Side-chain preferences of a nanobody directed against BolA

The surface covered by the nanobody spanned a helical region and a neighbouring strand of the BolA protein from Pseudomonadota. It presented aromatic and charged side chains alongside exposed backbone, and the 124-residue binder met it mainly through its CDR3 loop. All binding outcomes and structures described here came from computation, not experiment.

Target sequence: MNKHLDTKNKIEQILLTWGATKVTVTDNSHLHVGHEGAKSGGGHFAVWVQSPEFNGLSRIKSHRLVYQQLNQLFTSGAIHALEVDATS

Starting nanobody sequence: QVQLVESGGGMVQPGGSLRLSCAASGFTFSKSALSWVRRAPGKGPEWVSTIDAEDGTTSYADSVKGRFTISRDNAKNTLYLQMNSLKPEDTALYYCTALPIYRLLPFHLFDFYWGQGTQVTVSS

A model of the two together, with the target as the first chain:
């Protein structure tokens, strides 16, 4: 089983359950081959998230809201780095 | 480059107290969420506590609520964990973690870093 595929699916599932209307997740681990991603085993992901939860929020606040839903994946080591683009 | 250096660990009897420190550099400390994570012998990482950058909201694992207090001093770029009423099950290597934010339009990048850990041993 590809653990990065499992992580990609978990990211999508968590965000959709939380209230996103559209989620696109890309595994960019191959584009970020450096000392952190290759050494830790955690993945580098990019997410595009659409949700009414972002209405009225600044971009940085919207992007923080996304990572907060995924905190446990950082702690577990499943994610090392996350690029976020959040729109309402 | 990001550096996180923990200190303040040691041996203490059950019921005792310790205060852990984490000196940070190489990123904008005040804008990063900061956490403590511990790893007991033979176990995976266990989240302990987080202090958020935006509003300073703190959160704790159920196993440490009421006994541990997370705090930060942005002027000193230092994260703290006050541990009271320590139990043998608190024995672990305690890591400081940080989640610096970088602007990469149209994205923000959240990059996760660990320190090397400080050992806490609670034993009679």
């Amino acid at each position: 089983m590809n653990k990065h595929l499992d992580t990609k699916n978990k990211i999508e599932q968590i965000l959709l359950t939380w209230g996103a209307t559209k989620v696109t997740v890309t595994d960019n681990s191959h584009l970020h081959v450096g000392h952190e991603g290759a050494k830790s085993g955690g993945g580098h992901f990019a997410v595009w998230v659409q949700s009414p939860e972002f209405n009225g929020l600044s971009r940085i606040k919207s992007h923080r809201l996304v990572y907060q839903q995924l905190n446990q994946l950082f702690t577990s080591g499943a994610i090392h780095a996350l690029e976020v683009d959040a729109t309402s | 480059q990001v550096q996180l250096v923990e200190s303040g660990g040691g041996m203490v009897q059950p019921g005792g107290s310790l205060r852990l420190s984490c000196a940070a550099s190489g990123f904008t400390f005040s804008k990063s969420a900061l956490s403590w994570v511990r790893r007991a012998p033979g176990k995976g990482p266990e989240w302990v506590s987080t202090i958020d950058a935006e509003d300073g909201t703190t959160s704790y694992a159920d196993s440490v609520k009421g006994r541990f207090t997370i705090s930060r001093d942005n002027a000193k770029n230092t994260l703290y964990l006050q541990m009271n009423s320590l139990k043998p099950e608190d024995t672990a290597l305690y890591y400081c973690t940080a989640l610096p934010i970088y602007r990469l339009l149209p994205f923000h990048l959240f990059d996760f870093y660990w320190g090397q850990g400080t050992q806490v041993t609670v034993s009679s």

Residues were numbered sequentially along each chain, not by an antibody scheme. Each nanobody variant was built from the best design so far and compared with it.

Changing Arg103 to Ile and Pro106 to Thr in CDR3 made predicted binding much weaker. Arg103 had no stable target contact, whereas Pro106 hydrogen-bonded through its backbone to BolA Arg59 and rested against Asp85. The variant could not be placed reliably. Proline's rigidity may have supported the loop, but neither substitution was examined alone.

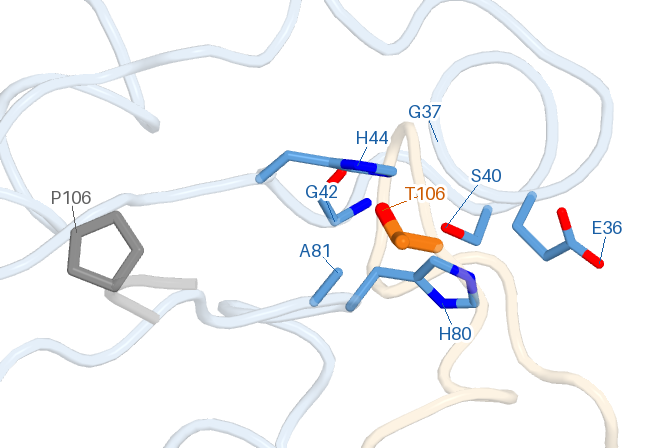
Pro106 to Thr is overlaid on the earlier design's pose, with the old side chain gray, the new one orange and target residues, including His44, His80 and Ala81, blue. These views use one predicted model apiece and draw its polar contacts as dashes; a bond that most other predictions lack is treated as absent in the text.

With Phe112 to Val and Tyr113 to Lys, also in CDR3, the modelled interface deteriorated sharply. Phe112 had lain against target Phe74 and formed backbone hydrogen bonds with His80, while Tyr113 only grazed target Glu36. No dependable pose emerged, perhaps partly because valine was too short to cover Phe74.

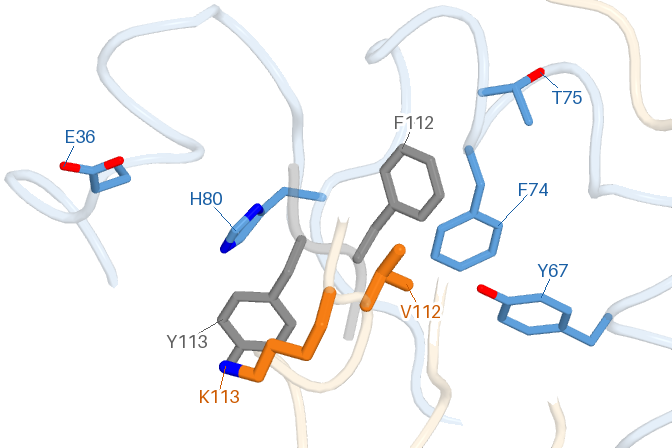
Phe112 to Val and Tyr113 to Lys, with target Glu36, Phe74 and His80.

Glu54 to Asp in CDR2, paired with His108 to Thr in CDR3, was expected to reduce affinity. Asp54 preserved the salt bridge to target Arg64. Thr108 kept the hydrogen bonds to target His63 and the Val84 backbone but lost histidine's packing against Ile60, suggesting a cost for the smaller side chain.

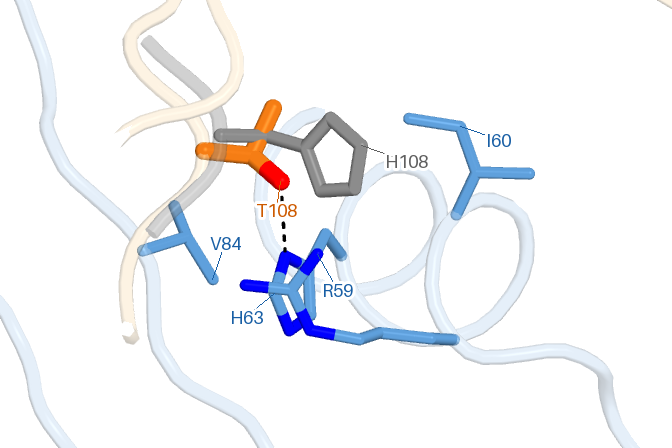
His108 to Thr, with target Ile60, His63 and Val84.

The CDR3 combination of Phe107 to Val and Phe110 to Ile was computed to be highly unfavorable. Phe107 had covered BolA Trp48, Glu83, Val84 and Asp85. Phe110 had sat against target His63, Arg64, Tyr67 and Val84, its backbone paired with Leu82. Smaller, branched residues may have filled these sites poorly, although the variant's placement was too uncertain to tell.

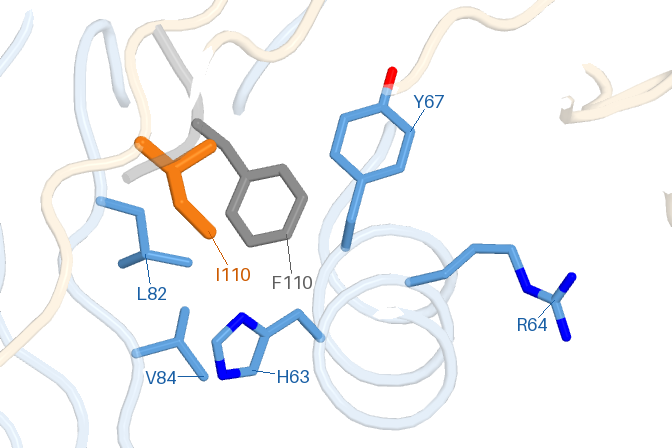
Phe110 to Ile, with target His63, Arg64, Tyr67 and Val84.

Changing Phe107 to Arg and Asp111 to Glu in CDR3 made predicted binding stronger, and both were carried forward. Arg107 gave up target Trp48 but formed a salt bridge with Glu83 and still lay against Val84 and Asp85. Glu111 only brushed target His80, to which aspartate had hydrogen-bonded. Elsewhere, binder Ala33, Leu104 and Phe112 gained contacts with target Tyr67, Glu83 and Thr75, respectively, while Pro106 left Asp85. A positive charge beside the acidic strand offered a plausible explanation, though its effect was not isolated.

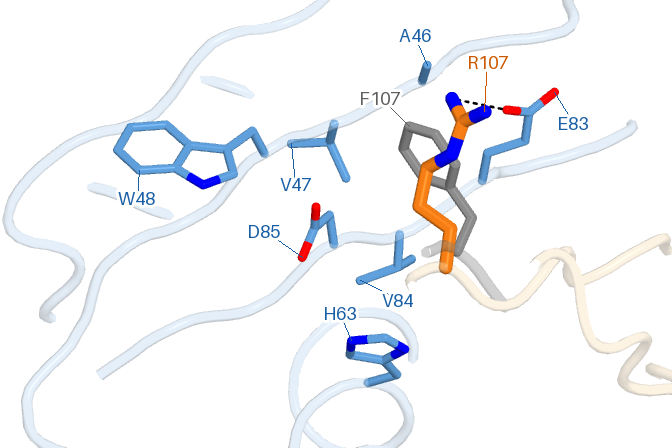
Phe107 to Arg, with target Trp48, Glu83, Val84 and Asp85.

Leu99 to Asn and Phe110 to Pro, both in CDR3, were expected to reduce affinity greatly. Leu99 had supplied nonpolar contact with target Tyr67 and Phe74, for which asparagine was probably ill suited. Proline lacked both the aromatic ring and the backbone NH available for pairing with target Leu82. The new contacts could not be established with confidence.

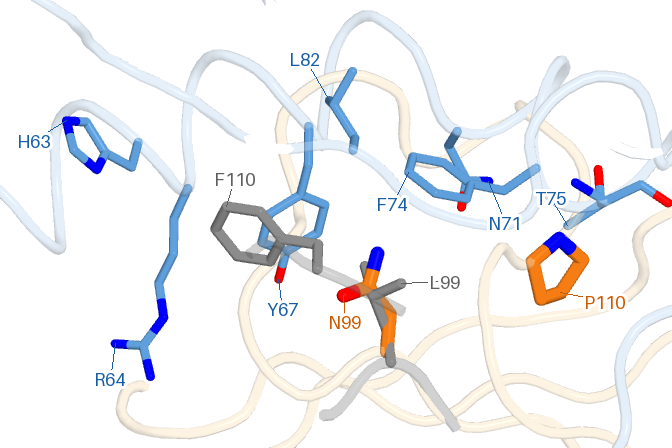
Leu99 to Asn and Phe110 to Pro, overlaid on the earlier design's pose, with target Tyr67, Phe74 and Leu82.

With Phe112 to Met alone, the modelled interface improved, and this became the best design so far. Methionine retained the packing against target Phe74 and Thr75 and the backbone hydrogen bonds to His80, while binder Glu111 settled against target Ala81. A flexible hydrophobic chain may have fitted more easily, but the nearly unchanged contacts left the cause uncertain.

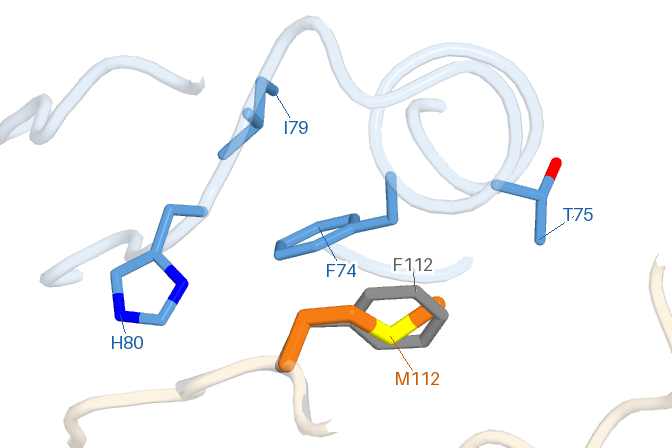
Phe112 to Met, with target Phe74, Thr75 and His80.

For Ala53 to Arg in CDR2 together with Phe110 to Val, predicted binding was far weaker. Ala53 had only skimmed target Arg64, and the variant had no trustworthy pose. Repulsion between the arginines, loss of the ring beside target His63 and Tyr67, or both could have contributed.

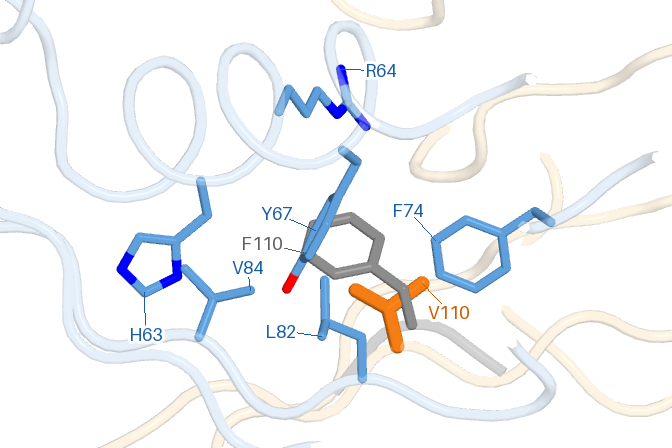
Phe110 to Val, with target His63, Arg64 and Tyr67.

Asp52 to Ser in CDR2 and Phe110 to Met were together computed to be strongly unfavorable. Asp52 had hydrogen-bonded to target Gln68. Serine may have fallen short of that partner, and methionine may have been a poor replacement for a flat ring, but the binding geometry remained unresolved.

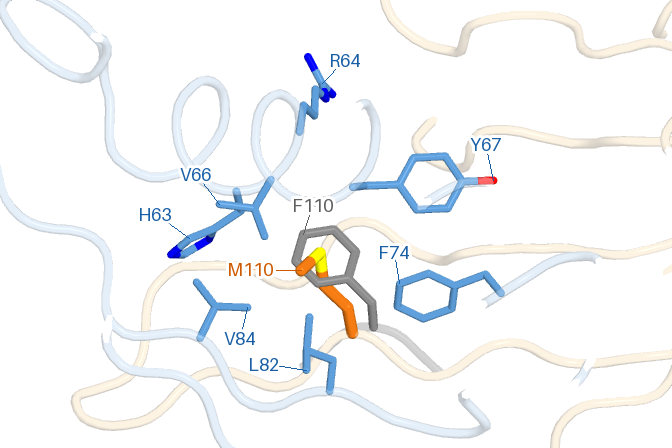
Phe110 to Met, with target His63, Tyr67 and Val84.

Lys31 to Glu in CDR1, paired with Arg107 to Lys, was expected to enhance affinity, and both substitutions were kept. The contacts did not explain the gain: Glu31 maintained the backbone hydrogen bond to target Arg64, and Lys107 maintained the salt bridge to target Glu83 and the packing against Val84 and Asp85. Reversing a positive charge near Arg64 might have helped electrostatically.

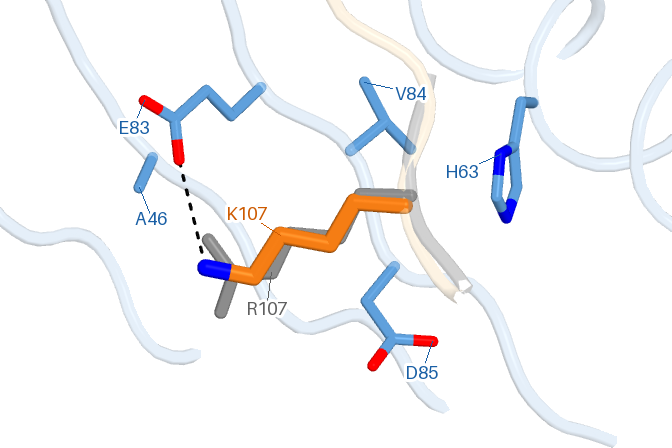
Arg107 to Lys, with target Glu83, Val84 and Asp85.

With Leu109 to His alone in CDR3, the modelled interface deteriorated markedly. Leucine had rested against BolA Glu83, whereas histidine made only glancing contact with Ala81, Leu82 and Glu83. Binder Met112 also lost target Thr75, and new packing by binder Pro45 and Lys107 did not compensate. The more polar ring apparently fitted this stretch of strand less well than leucine.

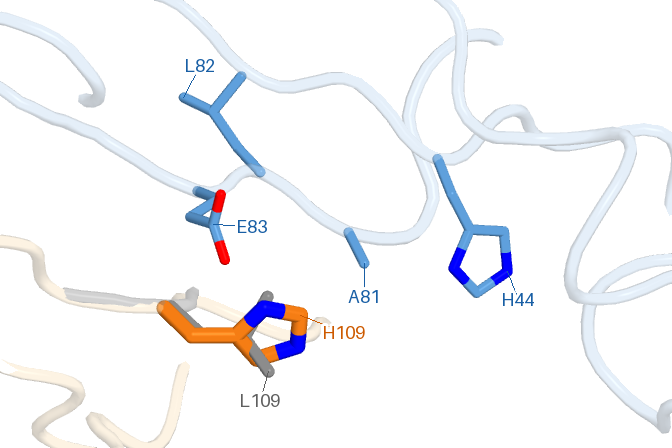
Leu109 to His, with target Ala81, Leu82 and Glu83.

Changing Phe110 to Leu and Met112 to Tyr made predicted binding much weaker. Leu110 stayed paired with the target Leu82 backbone but no longer reached His63 or Tyr67, while Tyr112 reproduced methionine's contacts. Among other shifts, binder Asp52 lost a hydrogen bond to target Tyr67, and binder Arg103 replaced Ile101 against target Ile60. The contacts implicated position 110 without excluding a cost from tyrosine.

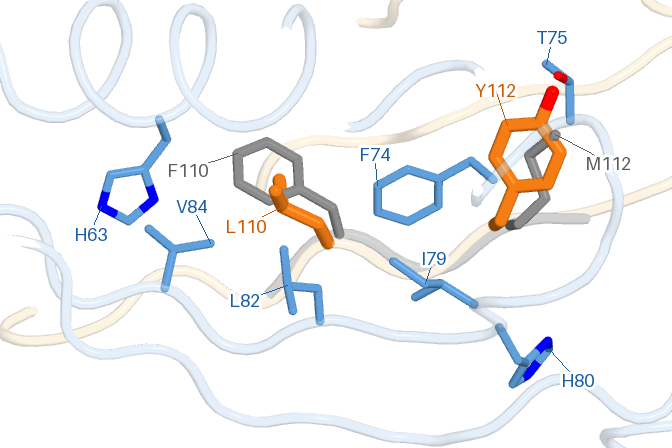
Phe110 to Leu and Met112 to Tyr, with target His63, Phe74, His80 and Leu82.

Leu104 to Phe and Lys107 to Glu, both in CDR3, were expected to reduce affinity severely. Leu104 had rested against target Glu83, but phenylalanine found no lasting contact. Glu107 lost the salt bridge to target Glu83 and the packing against Asp85, keeping only Val84. A carboxylate beside two acidic residues was probably repelled, although either substitution could have contributed.

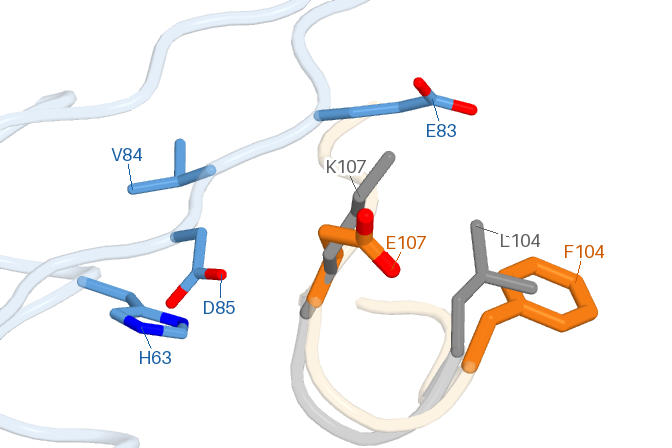
Leu104 to Phe and Lys107 to Glu, with target Glu83, Val84 and Asp85.

Phe110 to Leu on its own was computed to be highly unfavorable. Leucine lay against target Phe74, Leu82 and Val84 but again missed His63 and Tyr67. Binder Lys107 also lost contact with target Val84, and Met112 lost a backbone hydrogen bond to target His80. Hydrophobicity alone therefore seemed insufficient at position 110, where the aromatic ring probably bridged helix and strand.

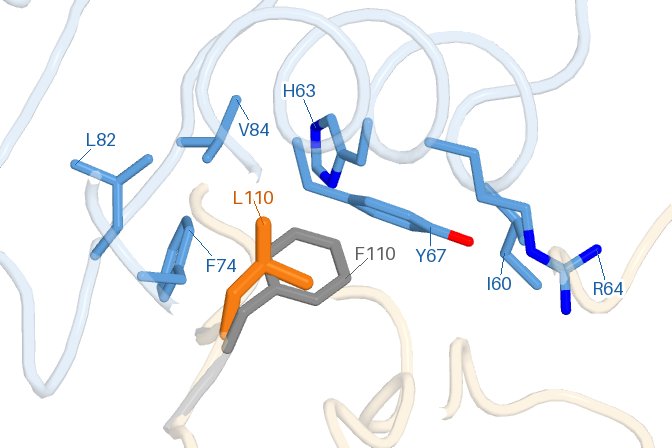
Phe110 to Leu, with target His63, Tyr67, Phe74, Leu82 and Val84.

With Lys107 to Met and His108 to Leu, the modelled interface deteriorated greatly. Met107 lay against target Trp48, Glu83, Val84 and Asp85 but could not form lysine's salt bridge. Leu108 touched target Arg59 and His63, giving up the hydrogen bond to His63 and the contact with Ile60. Among other shifts, binder Ile101 also left Ile60, and binder Asp52 gained a salt bridge with target Arg64. Nonpolar packing apparently could not replace the two polar interactions, whose separate contributions remained unknown.

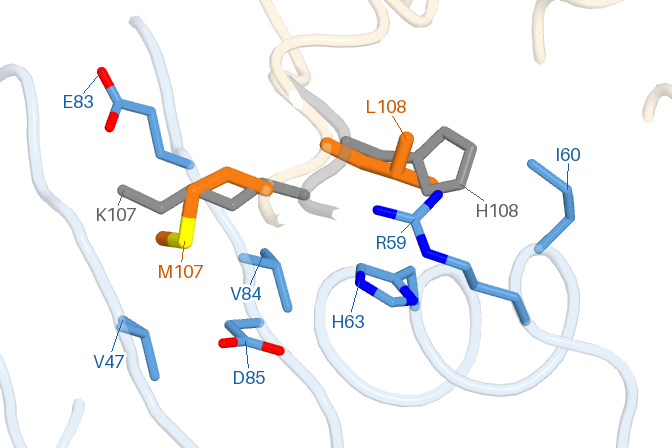
Lys107 to Met and His108 to Leu, with target Arg59, Ile60, His63 and Glu83.

For Glu31 to Trp in CDR1 together with Ala53 to His in CDR2, predicted binding was far weaker. Trp31 lost the backbone hydrogen bond to target Arg64 and made no persistent contact, while His53, like alanine, only skirted the target. Binder Asp52 exchanged its hydrogen bond to target Gln68 for a salt bridge with Arg64, Phe110 gained target Phe74, and Met112 lost target Thr75. Added bulk or the missing negative charge may have unsettled the region around Arg64.

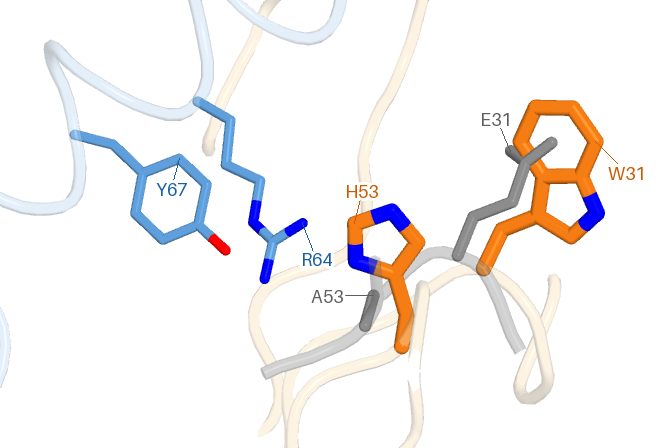
Glu31 to Trp and Ala53 to His, with target Arg64 and Tyr67.

The best design overall differed from the start by Lys31 to Glu, Phe107 to Lys, Asp111 to Glu and Phe112 to Met. Its predicted binding was far stronger than that of the starting nanobody, and its interface was modelled with confidence.

Final nanobody sequence: QVQLVESGGGMVQPGGSLRLSCAASGFTFSESALSWVRRAPGKGPEWVSTIDAEDGTTSYADSVKGRFTISRDNAKNTLYLQMNSLKPEDTALYYCTALPIYRLLPKHLFEMYWGQGTQVTVSS

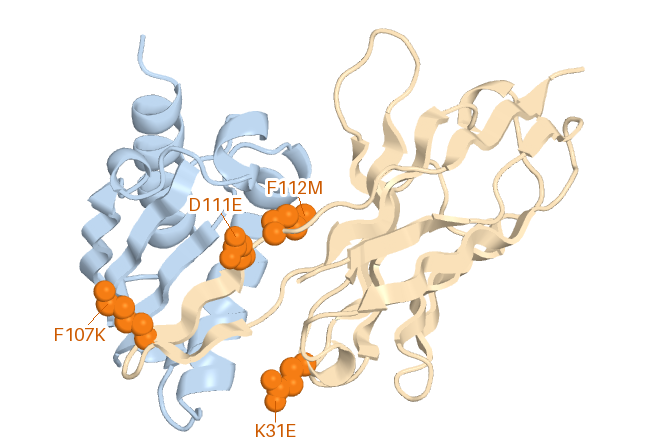
The whole final complex, with the target pale blue, the binder pale orange and the side chains that differ from the start as orange spheres.

Taken together, the predictions favored a CDR3 that paired its backbone at positions 108, 110 and 112 with target Val84, Leu82 and His80 while directing those side chains toward the helices. Single substitutions gave the clearest preferences: phenylalanine at 110 against target His63 and Tyr67, leucine at 109 against Glu83, and methionine at 112 against Phe74 and Thr75. Paired substitutions suggested, less firmly, a positive charge at 107 beside target Glu83, histidine at 108 against Ile60 and His63, a nonpolar residue at 99, and acidic residues at 31, 52 and 54 near target Arg64 and Gln68. The predictions disfavored every variant that removed the ring at 110, as well as those with histidine at 109, a negative charge at 107, valine at 112, or bulky residues at 31 and 53.